The target is small ribosomal subunit protein uS8 from a Candidatus Parcubacteria bacterium.

Target sequence: MNHGISQIINNLKTANIAGKEKTTFGFSKFRKSILDKLSDLGFVSNVKVTGAVPIQYIEVSLVYETDGKPKIAGVQQLSKYSRRVYGSYREAHQVKNGYGALLVSTPKGVLTDREVRAQKIGGEFLFKIW

Starting minibinder sequence: HDDEENDDGMPDVPEARFQRIVERSFRRLLRVHRRARRRGEDVEEAVSDFGERLIDRLTFILSLRQIRRAARLLQARYDAAQ

Co-folded model of the target and the binder:
């Protein structure tokens, strides 16, 4: 499927609504790559792999603003299980005037809109986050 | 606690079905391990890749509580088989 994008989005939304400090995902390399990028962008923190083979997990800490609001203001899924969305680097436009990001799956890994434009590489447009 | 974190609103499957799912998953895990070893491949990577596919499938079948229980059972059985 779009590699569990909806599962990631729904998990984060549910955890934020519940006001949780941490949330957990089933491990996959793809999920790890996305969560690492979200951590680099400041939307989550403390990404770590727990458990042991054959089934591992990814634990992340949720980030909140000083007023208690979630750091993640919104998420818009683009690629879905039944419909994948692809684009060139020229189509990877800024999100929320640069305050957000578009995550793109490329042969070089999961990159942001800024990174794909800088590297001139296209890919599968996963979701926007702000 | 696990029970609080595992409430996803999905009902548990009956114990007999749960145990059959775990047993089949363990047998497949062992086949993945043995095949990788016979081929001289990275066994740890092959087992990890199997785990990724398995947890994705189980999410459509089992509650979060049962998935965590299955993971513990599979880990224990796999460790004992080494």
């Amino acid at each position: 499927m779009n590699h569990g994008i909806s599962q990631i989005i729904n998990n984060l939304k549910t955890a934020n609504i519940a006001g949780k400090e941490k949330t957990t995902f089933g491990f996959s390399k793809f999920r790890k790559s996305i969560l690492d990028k979200l951590s680099d962008l400041g939307f989550v923190s403390n990404v770590k792999v727990t458990g042991a083979v054959p089934i591992q997990y990814i634990e992340v800490s949720l980030v909140y603003e000083t007023d208690g609001k979630p750091k993640i203001a919104g998420v818009q899924q683009l690629s879905k299980y039944s419909r994948r969305v692809y684009g060139s680097y020229r189509e990877a436009h800024q999100v929320k005037n640069g305050y957000g990001a578009l995550l793109v799956s490329t042969p070089k890994g999961v990159l942001t809109d800024r990174e794909v434009r800088a590297q001139k590489i296209g890919g599968e447009f996963l979701f926007k986050i702000w | 606690h696990d029970d609080e974190e595992n409430d996803d609103g999905m009902p548990d499957v009956p114990e007999a079905r749960f145990q059959r799912i775990v047993e089949r998953s363990f047998r497949r895990l062992l086949r993945v391990h043995r095949r990788a070893r016979r081929r001289g491949e990275d066994v740890e990577e092959a087992v990890s890749d199997f785990g990724e596919r398995l947890i994705d499938r189980l999410t459509f079948i089992l509650s979060l509580r049962q998935i965590r229980r299955a993971a513990r059972l599979l880990q224990a059985r796999y460790d004992a088989a080494q």

Every structure and outcome here reflects how a predictive model sees the interface, and none comes from an experiment.

Our first candidate makes two edits in the binder's second helix, Glu52Tyr and Leu54Glu, and is disfavored by the calculation. In the starting design, which is our reference, Glu52 lies against target Phe27 and Ser28 and hydrogen-bonds to the backbone of target Lys29, while Leu54 rests on target Ile55. After the edits, the model cannot place the binder reliably. A bulky ring may fit poorly at 52, or a charge may be unwelcome beside a hydrophobic side chain.

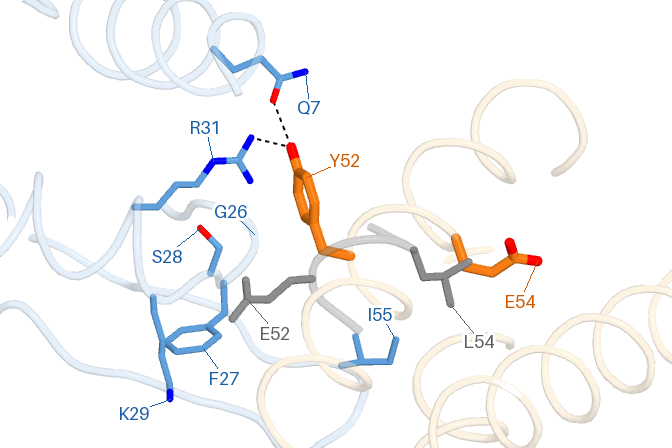
Glu52Tyr and Leu54Glu near target Phe27, Ser28, Lys29 and Ile55, with old side chains in gray, new ones in orange and target residues in blue. Only one of the repeated predictions is pictured each time, with dashes for its possible hydrogen bonds; the discussion ignores those that don't recur across predictions.

In the third helix, Ile67Val with Ala71Lys is predicted to be deleterious. Binder Ile67 only grazes target Tyr57, but Ala71 sits against target Ile55. The candidate has no dependable pose, perhaps because a long, charged lysine cannot use a spot that suits a methyl group.

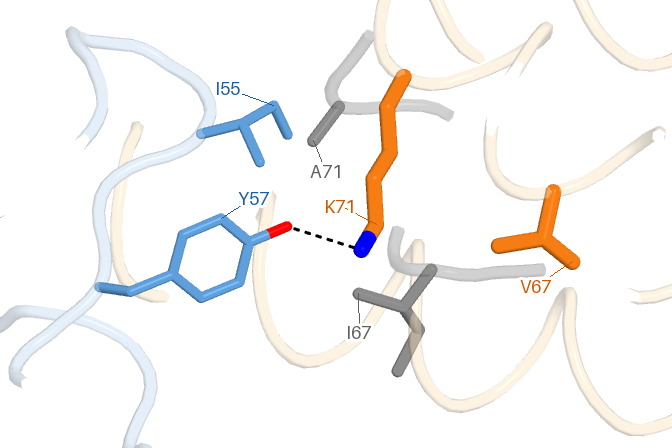
Ala71Lys and Ile67Val beside target Ile55 and Tyr57.

Ala16Glu in the first helix and Phe60Gly in the second make the design less likely to bind, by the model. Neither original residue touches the target consistently, so lost contacts do not explain why the placement becomes uncertain. Glycine tends to destabilize helices, and the cost may lie within the binder itself.

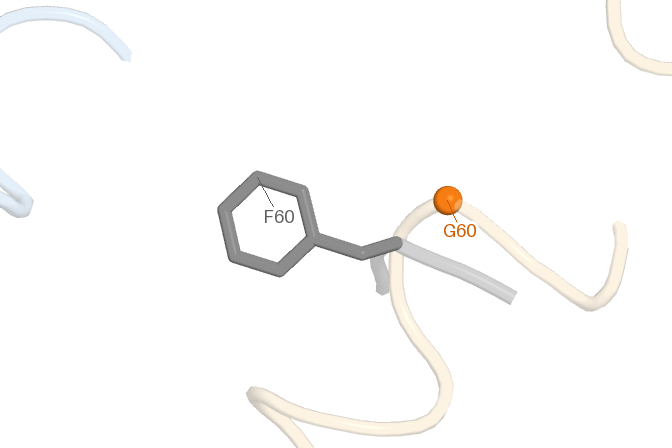
Phe60Gly, with no target residue close enough to be drawn.

Next come Glu45Arg and Leu54Phe, together predicted to be neutral. The charge reversal removes binder residue 45's salt bridge to target Lys29, while Phe54 covers target Ile55 as leucine did. Elsewhere, binder Leu74 gains target Ile55, and binder Ile55 loses target Gly26. These changes may offset each other, and the starting design remains the reference.

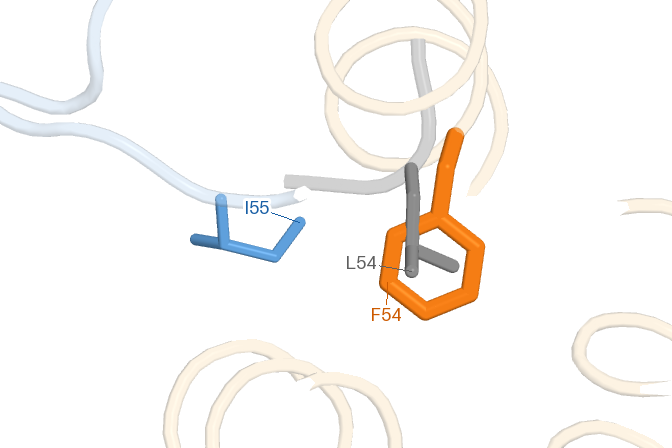
Leu54Phe next to target Ile55.

The pair Leu29Met and Leu54Met is computed to be unfavorable. These binder leucines, in the first and second helices, lean on the target loop residues Pro54 and Ile55, respectively. With methionines, no clear binding pose emerges. Both replacements are still hydrophobic, so shape or added flexibility may be the problem.

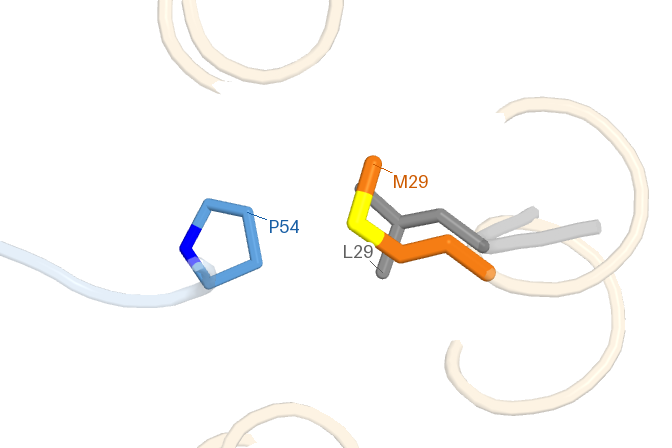
Leu29Met next to target Pro54.

Asp7Gly with Ile67Gln is favored by the calculation. Position 7, in the binder's N-terminal loop, makes no lasting contact before or after, and Gln67 brushes target Tyr57 just as isoleucine did. Binder Ile55 does gain a contact with target Ile55. A polar side chain may suit the lightly buried position 67, though the contacts cannot tell us which edit helps. This candidate becomes the reference.

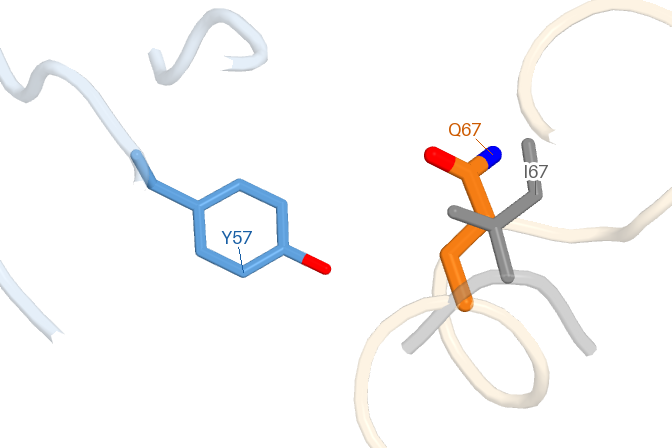
Ile67Gln near target Tyr57.

Now Asp3Glu is combined with the reversal Gln67Ile, and the result is predicted to be deleterious. Binder Asp3 is a loop residue with no stable hold on the target, and Gln67 only skims target Tyr57, yet the model loses confidence in the pose. That fits a preference for glutamine in this reference, although Asp3Glu could also be responsible.

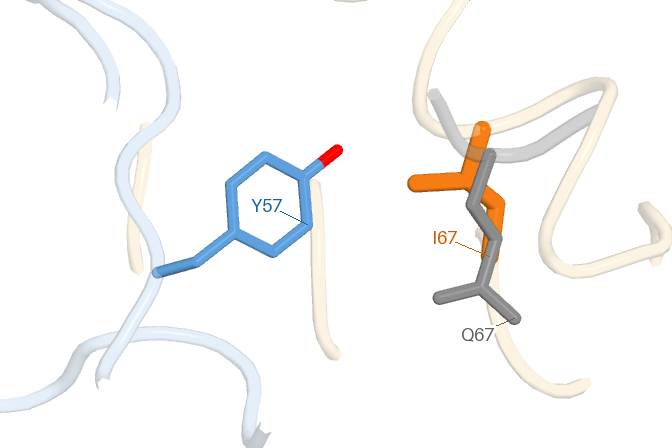
Gln67Ile near target Tyr57.

With Leu29Tyr and Asp56Thr, the design is about as likely to bind as the reference, by the model. The pose shifts, and binder residue 29 moves from target Pro54 to Ile55. Thr56 gives up the aspartate's salt bridge to target Arg31, and the binder's salt bridges to target Lys29 disappear too. New contacts may compensate, including binder Thr59 with target Thr24 and binder Phe60 with target Thr14. The reference stays.

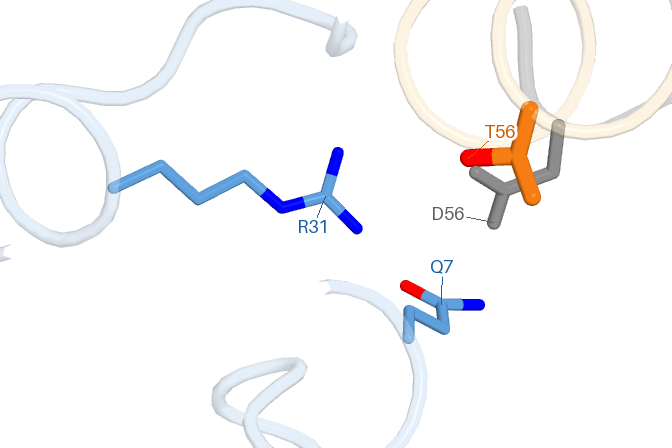
Asp56Thr near target Gln7 and Arg31, with the old binder laid onto the new pose.

Glu44Ala with Asp56Asn, both in the second helix, is strongly disfavored by the calculation. Binder Glu44 hardly reaches target Val53, whereas Asp56 pairs with Arg31 on a target helix. Asparagine keeps the shape of aspartate but drops its charge, and the binder finds no reliable placement. The lost salt bridge is a plausible cause, though the threonine candidate manages without it in a shifted pose.

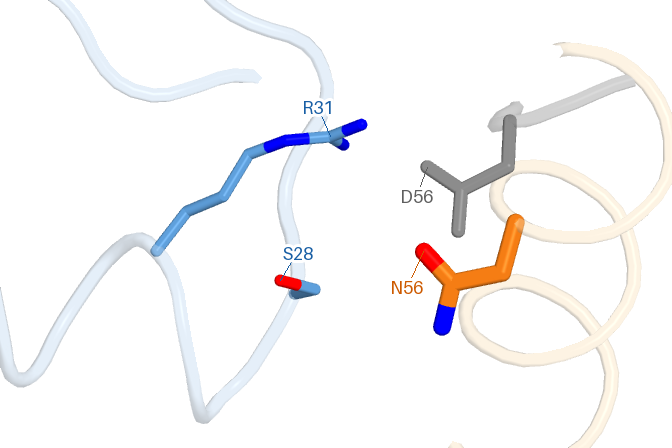
Asp56Asn near target Ser28 and Arg31.

The neighboring edits Leu54Ile and Ile55Met are computed to be unfavorable. In the reference, both binder residues touch target Ile55, and binder Ile55 also lies over Gly26 in a target strand. The edited binder has no well-defined pose. Again the replacements are hydrophobic, suggesting that this surface is sensitive to the shape of the side chains covering it.

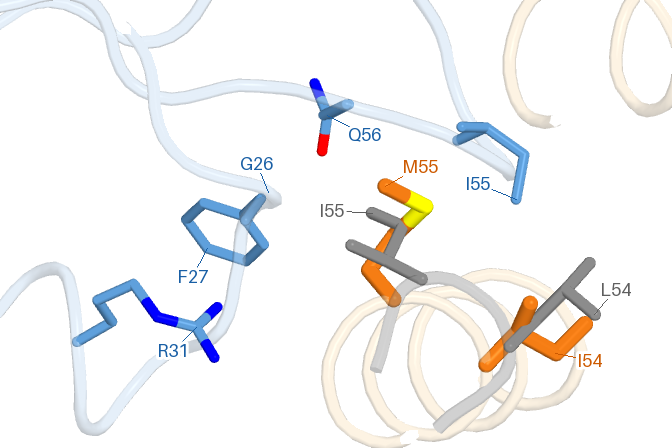
Ile55Met and Leu54Ile near target Gly26, Phe27 and Ile55.

Asp49Glu with Gln75Met makes the design much less likely to bind, by the model. Binder Asp49, in the second helix, forms a salt bridge with target Lys29. Gln75, in the third, touches target Ala52 and hydrogen-bonds to the backbone of target Val53. Glutamate keeps the charge with a longer reach, while methionine cannot donate that hydrogen bond. Either change might explain why the pose becomes uncertain.

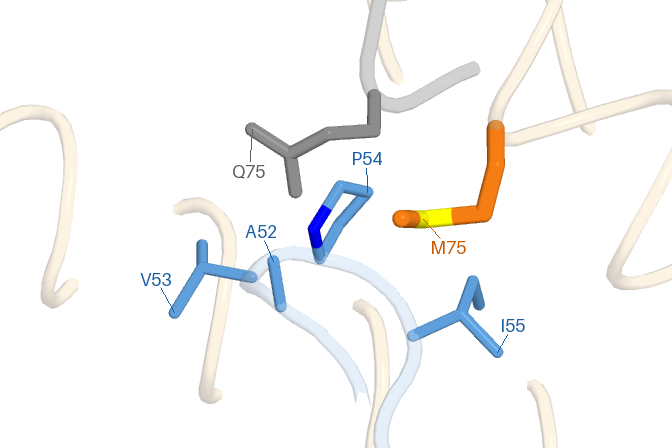
Gln75Met beside target Ala52, Val53, Pro54 and Ile55.

The combination of Glu4Asp and Glu52Met is predicted to be strongly beneficial. Loop position 4 has no persistent contact in either form. Binder Met52 trades the glutamate's contacts with target Ser28 and Lys29 for packing against target Gly26, Phe27 and Arg31. A flexible, nonpolar chain plausibly fits well between the aromatic ring and the arginine's aliphatic stem, though the edit is not tested alone.

Binder Asp56 also gains target Gln7, and binder Tyr78 gains target Pro54. Meanwhile, binder Leu54 leaves target Ile55 and the salt bridges to target Lys29 are lost, so those contacts appear dispensable here. We carry both edits into the new reference.

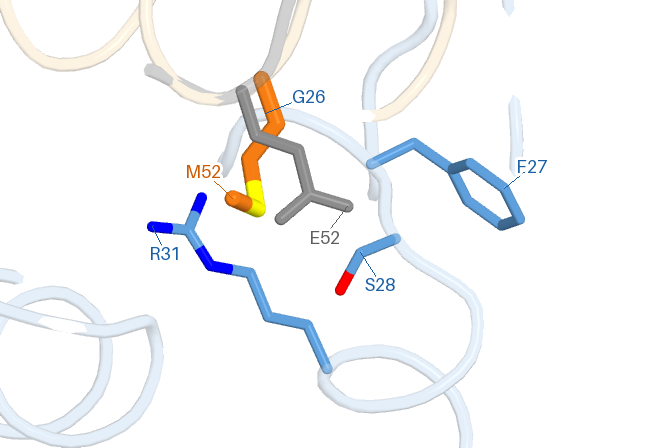
Glu52Met near target Gly26, Phe27, Ser28 and Arg31, with the old binder laid onto the new pose.

Two edits in binder loops, Asn6Pro and Asp42Ser, are strongly favored by the calculation. Neither position has a regular contact with the target, before or after. The pose nevertheless shifts: binder Ile55 settles against target Phe25 and Ile55, and binder Asp56 hydrogen-bonds to the backbone of target Gly26. Any effect is presumably indirect, perhaps through altered loop conformations, and the contacts do not reveal its origin. This candidate takes over as the reference.

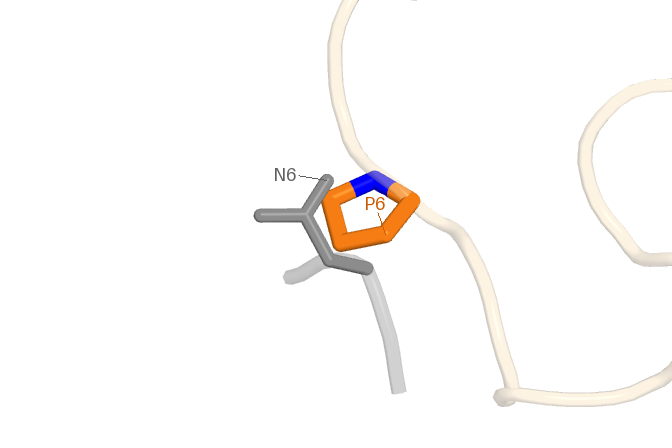
Asn6Pro, with the old binder laid onto the new pose and no target residue close enough to be drawn.

Phe60Leu with Leu74Phe is computed to be unfavorable. In the current pose, binder Phe60 rests on Asn11 and Thr14 of a target helix, and the smaller leucine fails to maintain those contacts. Binder residue 74 meets target Ile55 whether it is leucine or phenylalanine. The missing ring at 60 is therefore the more apparent explanation.

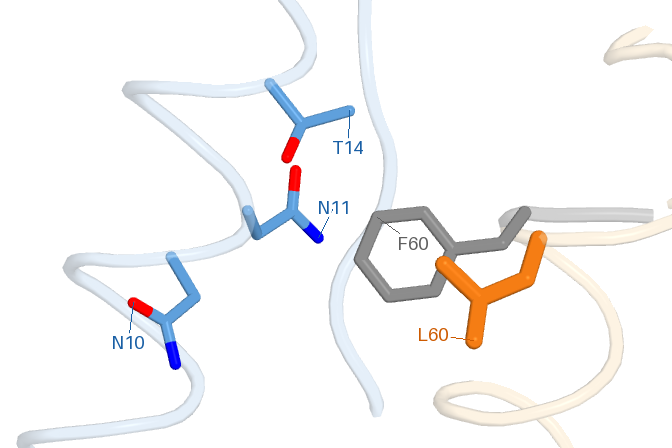
Phe60Leu near target Asn10, Asn11 and Thr14.

The calculation neither favors nor disfavors Thr59Val with Gln67Ile. Binder Thr59 and Gln67 both now hydrogen-bond to Thr24 in a target strand, with Thr59 also reaching its backbone. Valine substitutes nonpolar contact, and isoleucine scarcely touches it. Among other changes, binder Leu64 gains target Glu59, while binder Phe60 loses target Asn11. The hydrogen bonds seem replaceable in this pose, but we keep the reference.

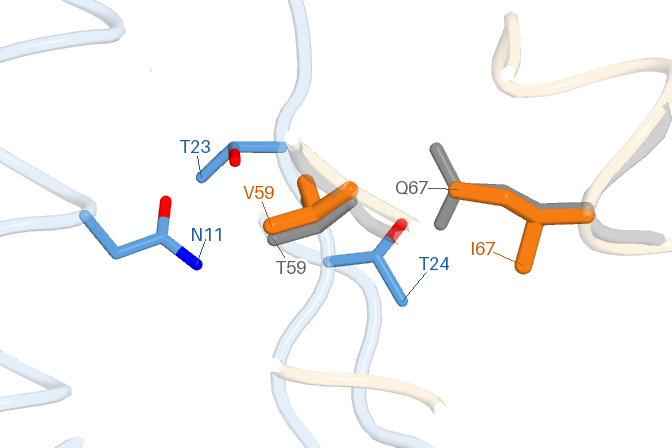
Thr59Val and Gln67Ile near target Asn11, Thr23 and Thr24.

Gly51Tyr with Met52Phe is predicted to be strongly deleterious. Binder Gly51 just skirts target Pro54 and Ile55, and Met52 fits against target Gly26, Phe27 and Arg31. With adjacent rings in their place, the model finds no convincing pose, possibly because of crowding. This echoes the earlier tyrosine at 52, although each aromatic substitution there comes with another edit.

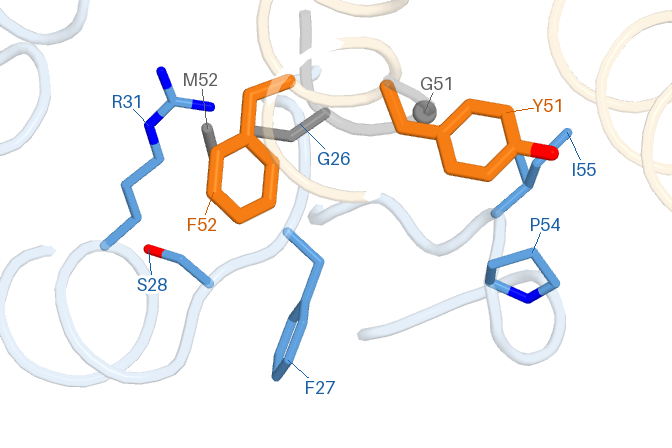
Met52Phe and Gly51Tyr near target Gly26, Phe27, Arg31, Pro54 and Ile55.

Asp56Asn returns, this time with Asp8Glu, and leaves the design far less likely to bind, by the model. Binder Asp8 has only a glancing contact with target Glu21, which glutamate does not keep. Asn56 loses all of the aspartate's steady contacts, with target Gln7, the Gly26 backbone and Arg31. Since both candidates carrying this asparagine fare badly, the negative charge probably helps anchor this pose.

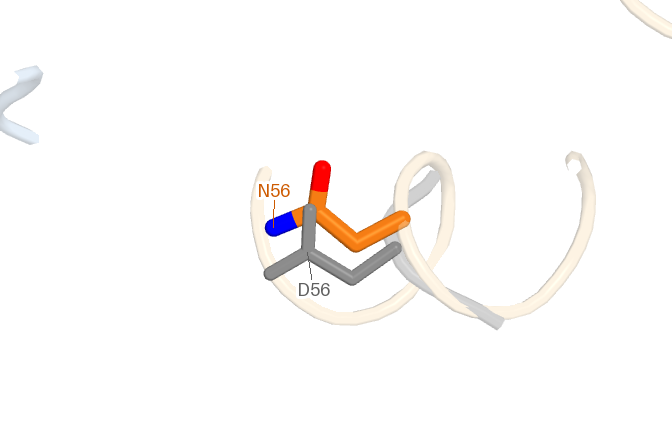
Asp56Asn, with the old binder laid onto the new pose and no target residue close enough to be drawn.

Asp8Ser with Gln75Arg is predicted to be neutral. Binder residue 8 exchanges a faint contact with target Glu21 for one with target Gly19. Arg75 lies against target Ala52 in place of the glutamine's hydrogen bond to the Val53 backbone. That bond thus seems optional when this long polar side chain takes over, and the reference is unchanged.

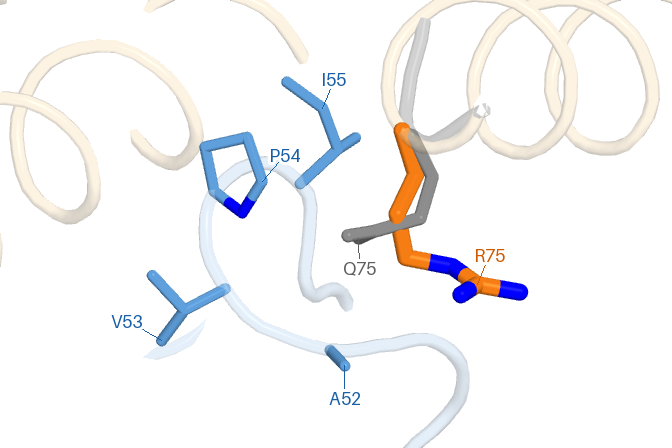
Gln75Arg beside target Ala52, Val53, Pro54 and Ile55.

In the N-terminal loop, Glu5Asp and Gly7His are computed to be neither favorable nor unfavorable. Binder residue 5, previously without a stable contact, now brings its negative charge near target Glu21, which His7 grazes just as glycine did. Binder Ala71 also loses its contact with target Ile55. These changes seem to cost little, and neither edit is kept.

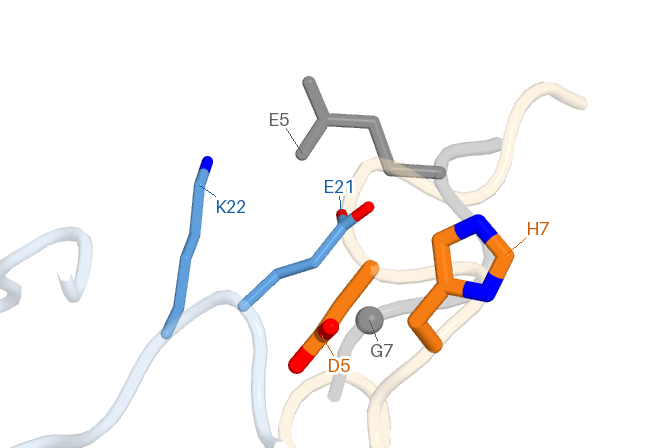
Glu5Asp and Gly7His near target Glu21 and Lys22, with the old binder laid onto the new pose.

The best design overall is thus the reference carrying Glu4Asp, Asn6Pro, Asp7Gly, Asp42Ser, Glu52Met and Ile67Gln. The calculation strongly favors it over the starting design and is confident in its interface.

Final sequence: HDDDEPGDGMPDVPEARFQRIVERSFRRLLRVHRRARRRGESVEEAVSDFGMRLIDRLTFILSLRQQRRAARLLQARYDAAQ

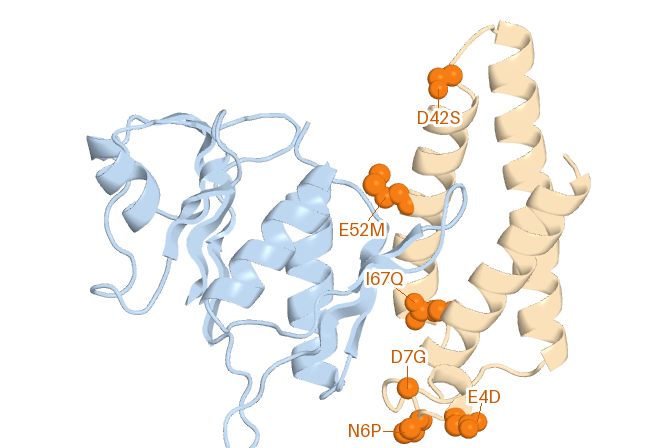
The whole final complex, with the target in pale blue, the binder in pale orange and the side chains that differ from the start as orange spheres.

So what does this target want from a binder? The predictions favor nonpolar coverage of its Pro54 and Ile55 loop and the nearby strands. Binder Leu29, Val47 and Tyr78 gather around target Pro54, while binder Ile55, Leu74 and the small Ala71 meet target Ile55. Binder Ile55 also covers target Phe25, Gly26 and Tyr57. Alongside these, the model prefers flexible methionine at binder 52 against target Phe27, aspartate at 56 facing target Arg31, and phenylalanine at 60 over target Asn11 and Thr14.

The surrounding polar contacts look more adaptable. Binder Thr59 and Gln67 hydrogen-bond to target Thr24, and binder Gln75 to the target's Val53 backbone, yet each can be replaced in a candidate predicted to be neutral. Binder Arg68 pairs with target Glu59, despite lying near the like charge of target Lys22, and is untested. Salt bridges to target Lys29 appear unnecessary, and binder loops may matter even without touching the target.

The predictions argue against asparagine at binder 56, rings at 51 and 52, lysine at 71, methionine at 75 and smaller residues at 60. They also caution against assuming that hydrophobic residues are interchangeable at 29, 54 and 55. Because every candidate carries two edits, each of these preferences remains an inference.